Researcher: This site asks a binder to cover aromatic side chains and exposed backbone while accommodating charges of both signs. The target is an SCP2 domain-containing protein from Curtobacterium, and the design is a 70-residue minibinder.

Target sequence: MPEIMEVRDVLAVIRPAVLAMLHPHEAATLQLFLIDVGDSVRAWDNSWTPLQDDDVVIDGSAMARWRILREHGGSGSLHIEGGTDELVAAVQSDLQDFIACSRRTWGELRPLPPR

Starting binder: QSLDEKIEEFKDYMIDLRLQSEDEDDEEFFQDLADLYFEAKFARDEEEKLRIFLEMQARLARFLEEKRQQ

Here is the predicted structure of the unmutated complex.
Amino acid sequence: MPEIMEVRDVLAVIRPAVLAMLHPHEAATLQLFLIDVGDSVRAWDNSWTPLQDDDVVIDGSAMARWRILREHGGSGSLHIEGGTDELVAAVQSDLQDFIACSRRTWGELRPLPPR
Amino acid sequence: QSLDEKIEEFKDYMIDLRLQSEDEDDEEFFQDLADLYFEAKFARDEEEKLRIFLEMQARLARFLEEKRQQ
Repeated sequence: MPEIMEVRDVLAVIRPAVLAMLHPHEAATLQLFLIDVGDSVRAWDNSWTPLQDDDVVIDGSAMARWRILREHGGSGSLHIEGGTDELVAAVQSDLQDFIACSRRTWGELRPLPPR
Repeated sequence: QSLDEKIEEFKDYMIDLRLQSEDEDDEEFFQDLADLYFEAKFARDEEEKLRIFLEMQARLARFLEEKRQQ
């Protein structure tokens, strides 16, 4: 289990998981990045500062943030020491909550991809 | 019942209310409430989490009062 990852490596794990839950027109608008956990308390909007691809991530130090169809969302703290499957499951659970809470046209529950 | 559980129950109620809404003018209210839910869900300390949850409840109370005028 890695204790340390770079931002680019975390994104390489979670980006396919996010795309798997989106319709093509939603996926075409996806902006996905990480923030430092200390930056998470700002307004839920565009004010977040993306971490750089070679920045270091340790367990719980970063959160995912995304923009999809101009709506802002994200994950809780990313726990990389639990392994890839647990990381993906946690991100997909938070994305499910985001989709369910979005506009009426988004408001349906989506099944998680099989695996 | 914990604060986290209360926030999740509120989220479920908000989702149901949003799905039943027939008024597109309400969408800004629901989006603002969803944003507050995620701020509360991911808040790092319990005082901030509670403060956000109380704001969510206050916004809902105002929304329901406005709807009774219709």

Modeller: Every structure and binding verdict here comes from computation, with no experimental measurement behind it. Each variant is made from the running best and compared with it, beginning with the starting binder.

Researcher: In the binder's second helix, take arginine in place of Gln31, which grazes target Glu71 and Arg103, and histidine in place of Phe42, which rests against target Trp44, Gly74, Ser75, Gly76 and Asp94. Does the binder attach better?

Modeller: No, it is predicted to attach far less well, with no reliable pose. Histidine is smaller and more polar than phenylalanine and may cover that patch poorly, though either swap could be responsible.

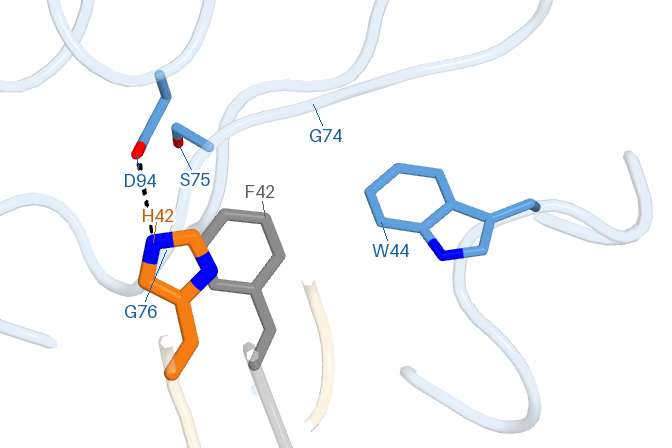
Histidine (orange) replaces binder Phe42 (gray) beside target Trp44, Gly74, Ser75, Gly76 and Asp94 (blue). Each close-up shows one of several predicted models, with close polar atoms joined by dashes; the discussion ignores those that don't recur across predictions.

Researcher: On the same helix, Tyr37 touches target Cys101. Is leucine in its place worth pursuing?

Modeller: No, predicted binding is far worse, and the binder's placement becomes uncertain. Leucine is still hydrophobic, so tyrosine's ring or hydroxyl probably matters.

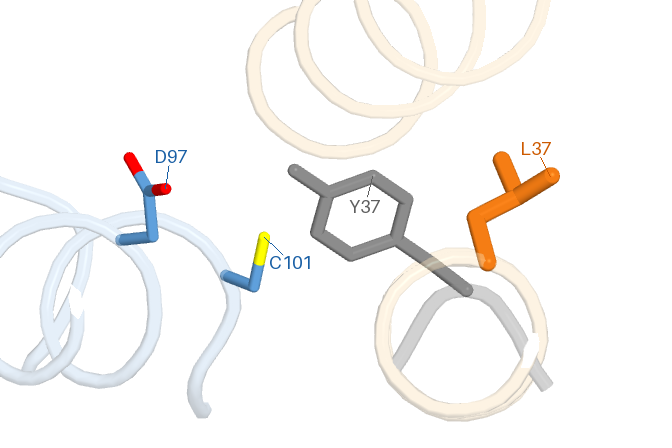
Leucine in place of binder Tyr37, overlaid on the earlier pose, with target Asp97 and Cys101.

Researcher: Binder Phe38 lies against target Trp44, Asp97, Phe98 and Cys101. Does asparagine in its place weaken binding, as a colleague thinks, or not?

Modeller: It does in the prediction, by a large margin, and no clear pose emerges. A small polar amide probably cannot fill the space between those aromatic rings and the cysteine.

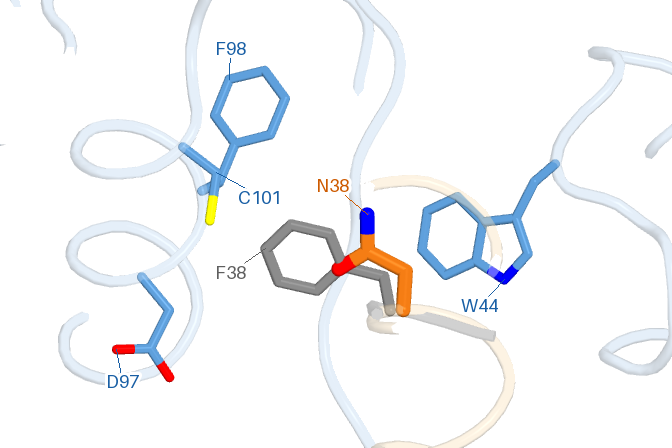
Asparagine in place of binder Phe38, with target Trp44, Asp97, Phe98 and Cys101.

Researcher: Would binding be better or worse with aspartate in place of second-helix Glu27, which brushes target Arg103, and threonine in place of Phe42, over the target's Gly74 to Gly76 stretch?

Modeller: Far worse, the model suggests, with no dependable contacts. Losing the broad ring seems a likelier cause than shortening a peripheral acid, but the effects are not separated.

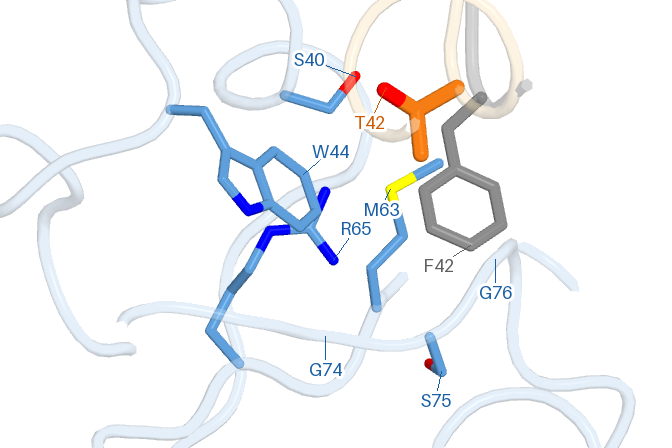
Threonine in place of binder Phe42, overlaid on the earlier pose, with target Trp44, Met63 and Gly74 to Gly76.

Researcher: In the binder's first helix, Leu19 touches target Gly107. With lysine in its place, does the binder attach better?

Modeller: No, it is expected to attach about as before, so leucine stays. Lysine finds no lasting partner, which suggests that the glycine contact contributes little.

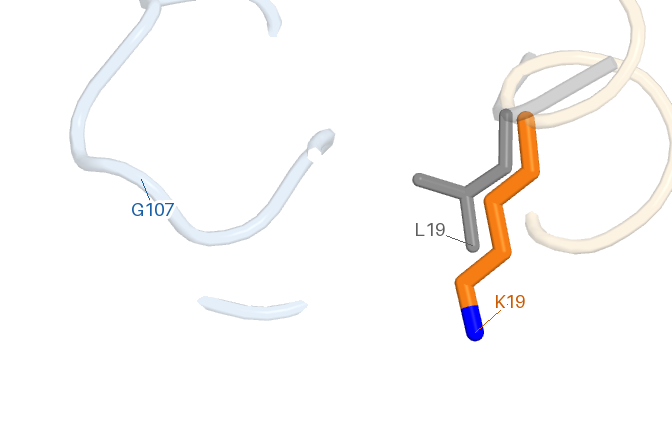
Lysine in place of binder Leu19, with target Gly107.

Researcher: Consider proline in place of Glu24, which has no stable target contact, and glycine in place of Asp35, which leans on target Trp44. Is this second-helix variant worth pursuing?

Modeller: No, it is predicted to bind worse, and its pose is unresolved. Both proline and glycine can destabilize a helix, and glycine also removes a side chain from beside the tryptophan. Either effect might contribute.

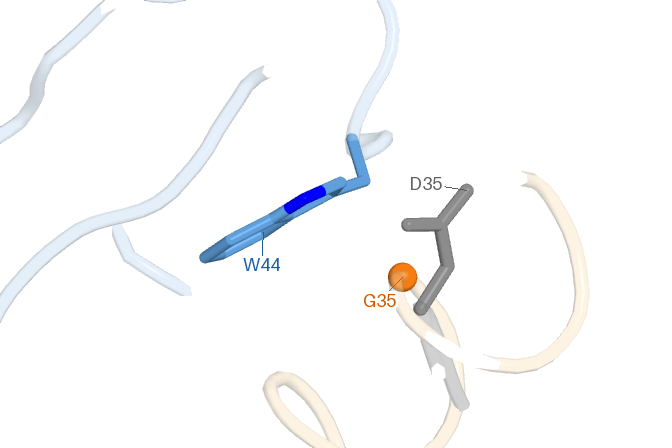
Glycine in place of binder Asp35, with target Trp44.

Researcher: The binder's first-helix Arg18 hydrogen-bonds to the backbone of target Cys101 and touches Ser102 and Arg103 there. My colleague expects poorer binding with glutamine in its place. Does the model agree or disagree?

Modeller: It agrees, predicting far poorer binding and no trustworthy pose. Glutamine can donate hydrogen bonds too, so arginine's reach or flat guanidinium group may be what counts.

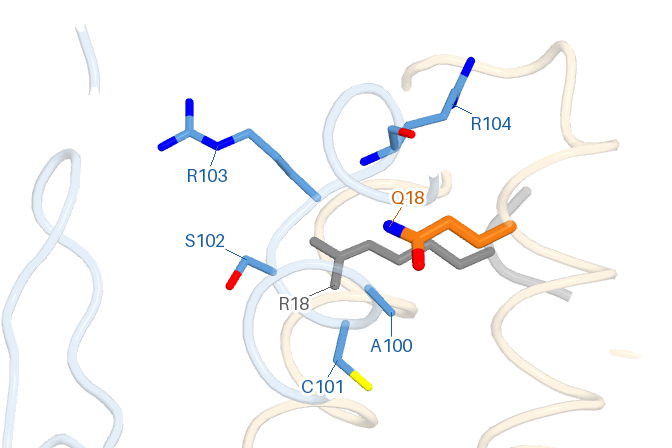
Glutamine in place of binder Arg18, with target Ala100 through Arg104.

Researcher: Now take valine in place of that same Arg18, plus arginine in place of second-helix Glu39, which touches target Trp44 and hydrogen-bonds to its backbone. Better or worse?

Modeller: Much worse in the prediction, with no settled arrangement. Short, branched valine plausibly cannot reach as arginine does, although the charge reversal at 39 may also cost something.

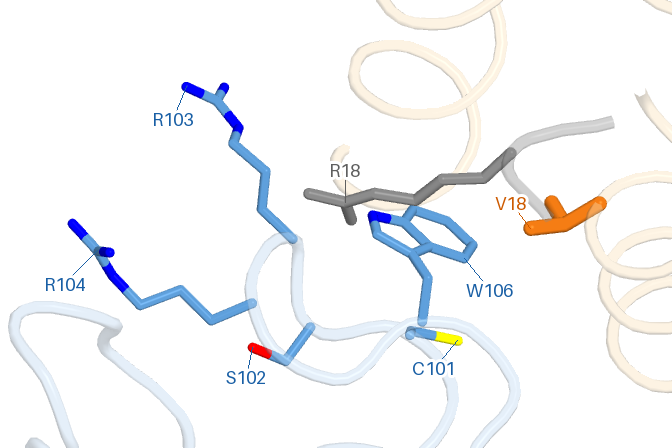
Valine in place of binder Arg18, with target Cys101 through Arg104 and Trp106.

Researcher: Does the binder attach better with alanine in place of Asp35 and phenylalanine in place of Glu39? Both original binder residues contact target Trp44.

Modeller: No, computed binding is far worse, and the new contacts cannot be trusted. Simply adding hydrophobic groups around a tryptophan appears insufficient, but neither swap can be blamed alone.

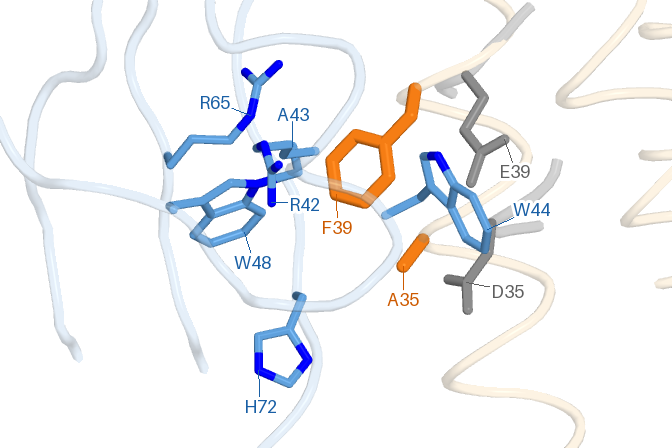
Phenylalanine in place of binder Glu39 and alanine in place of Asp35, with target Arg42, Ala43, Trp44 and Trp48.

Researcher: Consider lysine in place of binder Arg18, the partner of target Cys101's backbone, and leucine in place of binder Phe42, beside target Trp44. Is that worth pursuing?

Modeller: No, it is expected to bind far worse, and its position on the target is unclear. The positive charge and the hydrophobic character both survive, so shape probably matters at one or both positions.

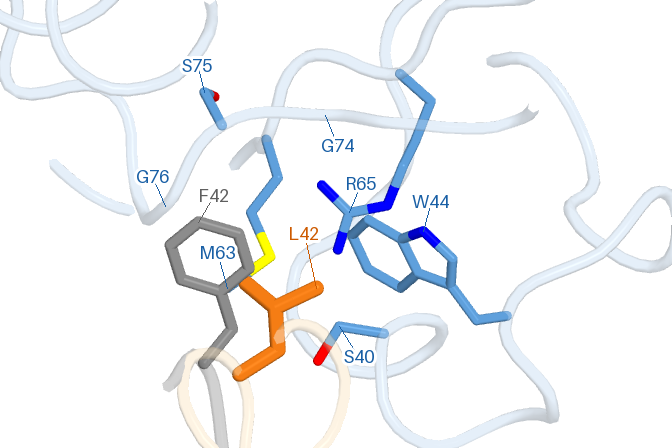
Leucine in place of binder Phe42, overlaid on the earlier pose, with target Trp44, Met63 and Gly74 to Gly76.

Researcher: Next comes aspartate in place of Ser21, a binder loop residue with no regular partner, and arginine in place of Glu27, at the fringe of target Arg103. Is binding poorer, as my colleague supposes, or not?

Modeller: Yes, it is predicted to be poorer, without a convincing pose. The new arginine might repel target Arg103 and Arg104, or the aspartate might disturb the loop.

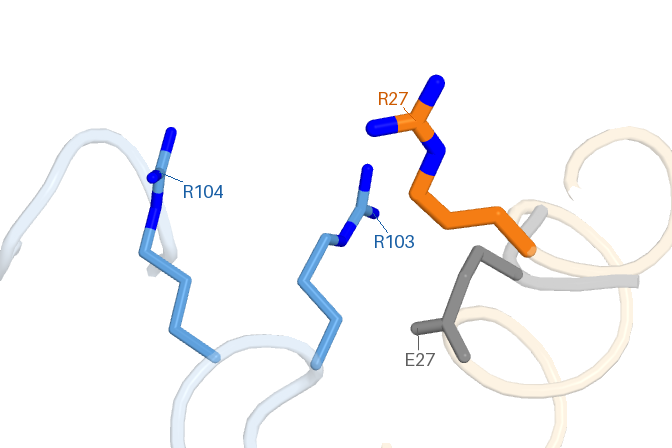
Arginine in place of binder Glu27, with target Arg103 and Arg104.

Researcher: Would binding be better or worse with just serine in place of binder Asp35, which sits against target Trp44?

Modeller: Worse, the model predicts, with no firm placement. Serine is polar too, so aspartate's extra size or its charge may be useful here, though the contacts do not say which.

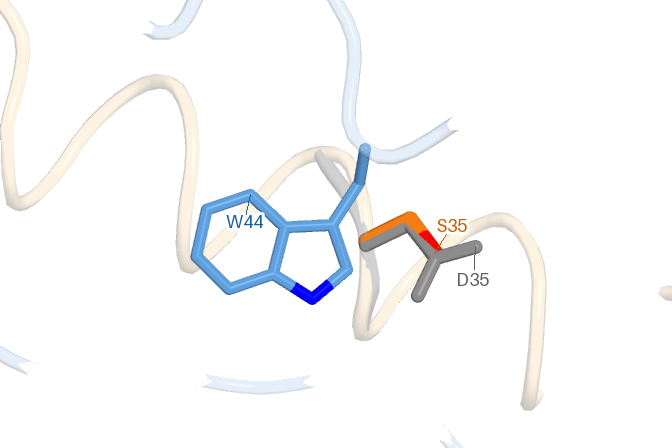
Serine in place of binder Asp35, with target Trp44.

Researcher: The binder's first-helix Lys11 forms a salt bridge with target Asp97 and touches Cys101. With isoleucine in its place, and histidine in place of binder Phe42 over the target's glycine-rich stretch, does the binder attach better?

Modeller: No, modelled attachment is far weaker, and the pose is in doubt. Isoleucine cannot keep the salt bridge, but histidine at 42 also features in an earlier large drop, so the lysine's own contribution is unknown.

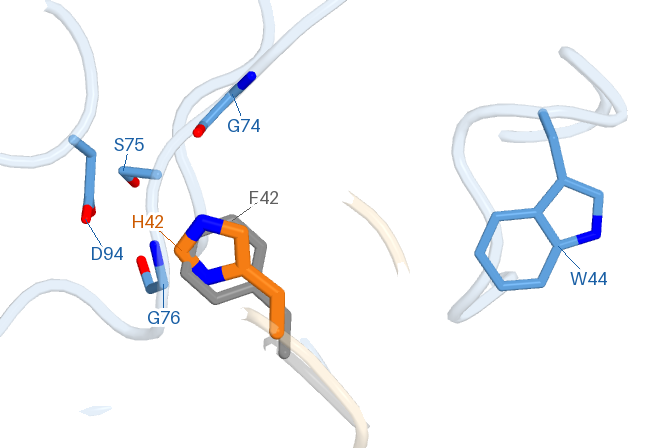
Histidine in place of binder Phe42, with target Trp44, Gly74 to Gly76 and Asp94.

Researcher: Take arginine in place of the binder's first-helix Glu8, which lies near the similarly charged target Asp97, and methionine in place of binder Glu39, which contacts target Trp44 and its backbone. Is this variant worth pursuing?

Modeller: Yes, it is predicted to bind better, and it replaces the starting binder as the running best. Arg8 has no lasting partner, while Met39 rests on Trp44 without the backbone hydrogen bond. Binder Tyr37 now touches target Asp97 and hydrogen-bonds to it. Relief of charge repulsion could help, as could a flexible hydrophobic chain against the tryptophan, but the credit cannot be divided.

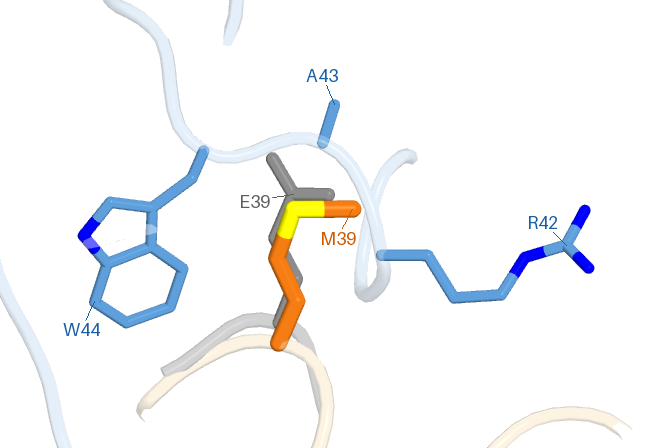
Methionine in place of binder Glu39, with target Arg42, Ala43 and Trp44.

Researcher: So binder Tyr37 now meets both target Asp97 and Cys101. Does arginine in its place weaken binding, as my colleague believes, or not?

Modeller: Yes, predicted binding falls sharply, leaving no credible pose. Arginine could in principle pair with the aspartate, yet it fares badly, as leucine does. The site seems to prefer tyrosine's combination of a rigid ring and a hydroxyl.

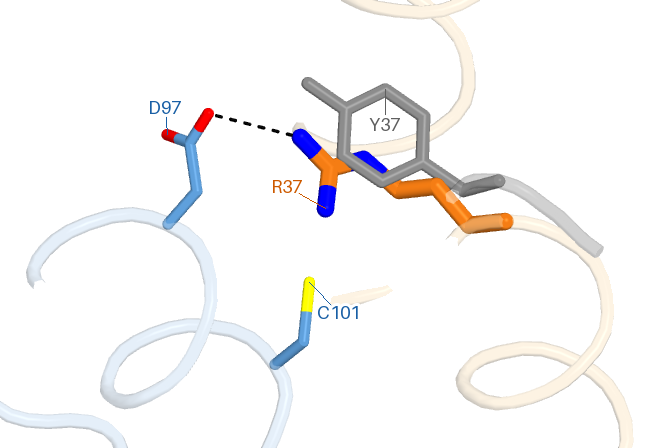
Arginine in place of binder Tyr37, with target Asp97 and Cys101.

Researcher: What about lysine in place of binder Arg18, still bonded to target Cys101's backbone, with tyrosine in place of binder Phe42, still covering target Trp44, Gly74 to Gly76 and Asp94? Better or worse?

Modeller: Far worse in the model, with contacts too uncertain to read. The added hydroxyl may not fit, or lysine may miss arginine's hydrogen-bonding geometry. Neither swap appears on its own.

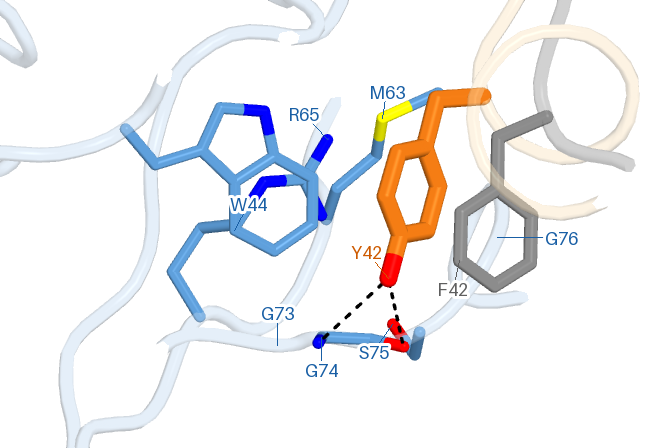
Tyrosine in place of binder Phe42, with target Trp44, Met63, Arg65 and Gly73 to Gly76.

Researcher: With arginine in place of binder Met39, which lies on target Trp44, does the binder attach better?

Modeller: No, it is expected to attach less well, so methionine stays. Arginine still touches the tryptophan, but a backbone hydrogen bond that the running best makes between binder Ser21 and target Arg104 disappears. A positive charge may be unwelcome near target Arg42, though the local contacts do not explain the lost bond.

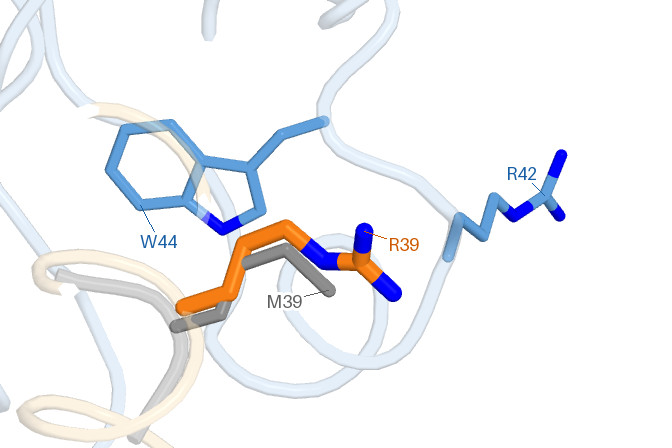
Arginine in place of binder Met39, with target Arg42 and Trp44.

Researcher: In the running best, binder Glu27 forms a salt bridge with target Arg104. Is alanine in its place worth pursuing?

Modeller: Yes, computed binding is better, and the swap is kept. Ala27 only skims target Arg103. Binder Met14 and Ile15 now rest against target Trp106, and Ile15 also makes a backbone hydrogen bond with it. In exchange, the salt bridge goes, as do binder Arg18's bond to target Cys101, Ser21's bond to target Arg104 and Tyr37's contact with Cys101. Releasing the salt bridge may let the target's loop settle its tryptophan against the first helix.

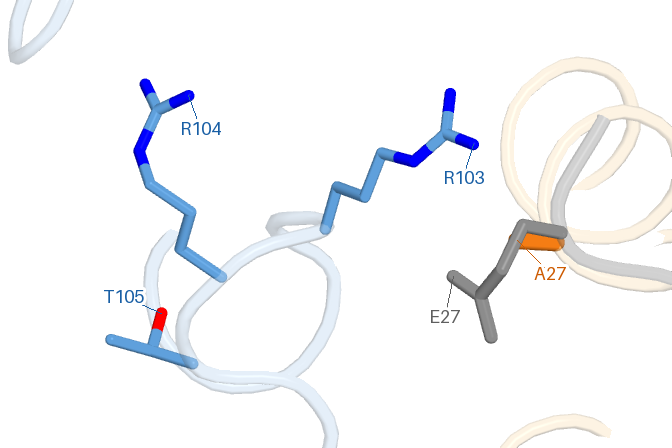
Alanine in place of binder Glu27, with target Arg103, Arg104 and Thr105.

Researcher: Which design is best overall?

Modeller: The one with arginine in place of Glu8, alanine in place of Glu27 and methionine in place of Glu39. It is predicted to bind far better than the start, with a confidently modelled interface.

Final binder: QSLDEKIREFKDYMIDLRLQSEDEDDAEFFQDLADLYFMAKFARDEEEKLRIFLEMQARLARFLEEKRQQ

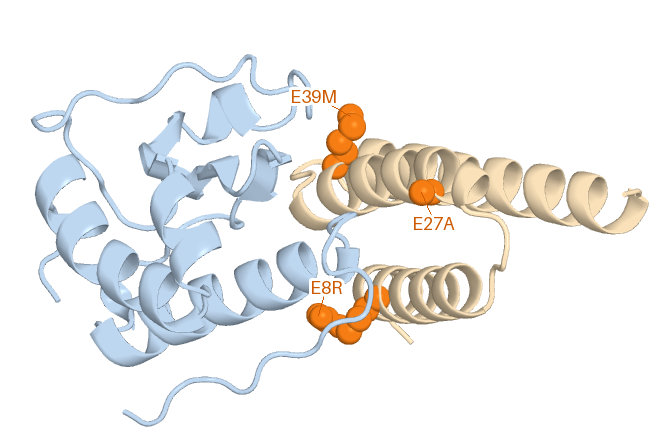
The whole final complex, with the target pale blue, the binder pale orange and binder Arg8, Ala27 and Met39 as orange spheres.

Researcher: What does this target want from a binder?

Modeller: The predictions favor an aromatic core on the binder's second helix: Phe38 against target Trp44 and Phe98, Phe42 over target Gly74 to Gly76, and Tyr37 hydrogen-bonded to target Asp97. Binder Asp35 and Met39 flank Trp44, while binder Lys11 and Lys41 supply positive charge for the target's acidic patch at Asp94 and Asp97. Target Trp106 offers another anchor, cradled by binder Met14, Ile15, Arg18, Leu19, Phe30 and Ala34.

They also favor small, neutral alanine at binder position 27, and possibly the absence of an acid at 8. They argue against giving up the rings at 37 and 38, shrinking Asp35, shortening Arg18 or putting arginine at 39. Phe42 looks worth keeping too, although every swap there comes with a second change.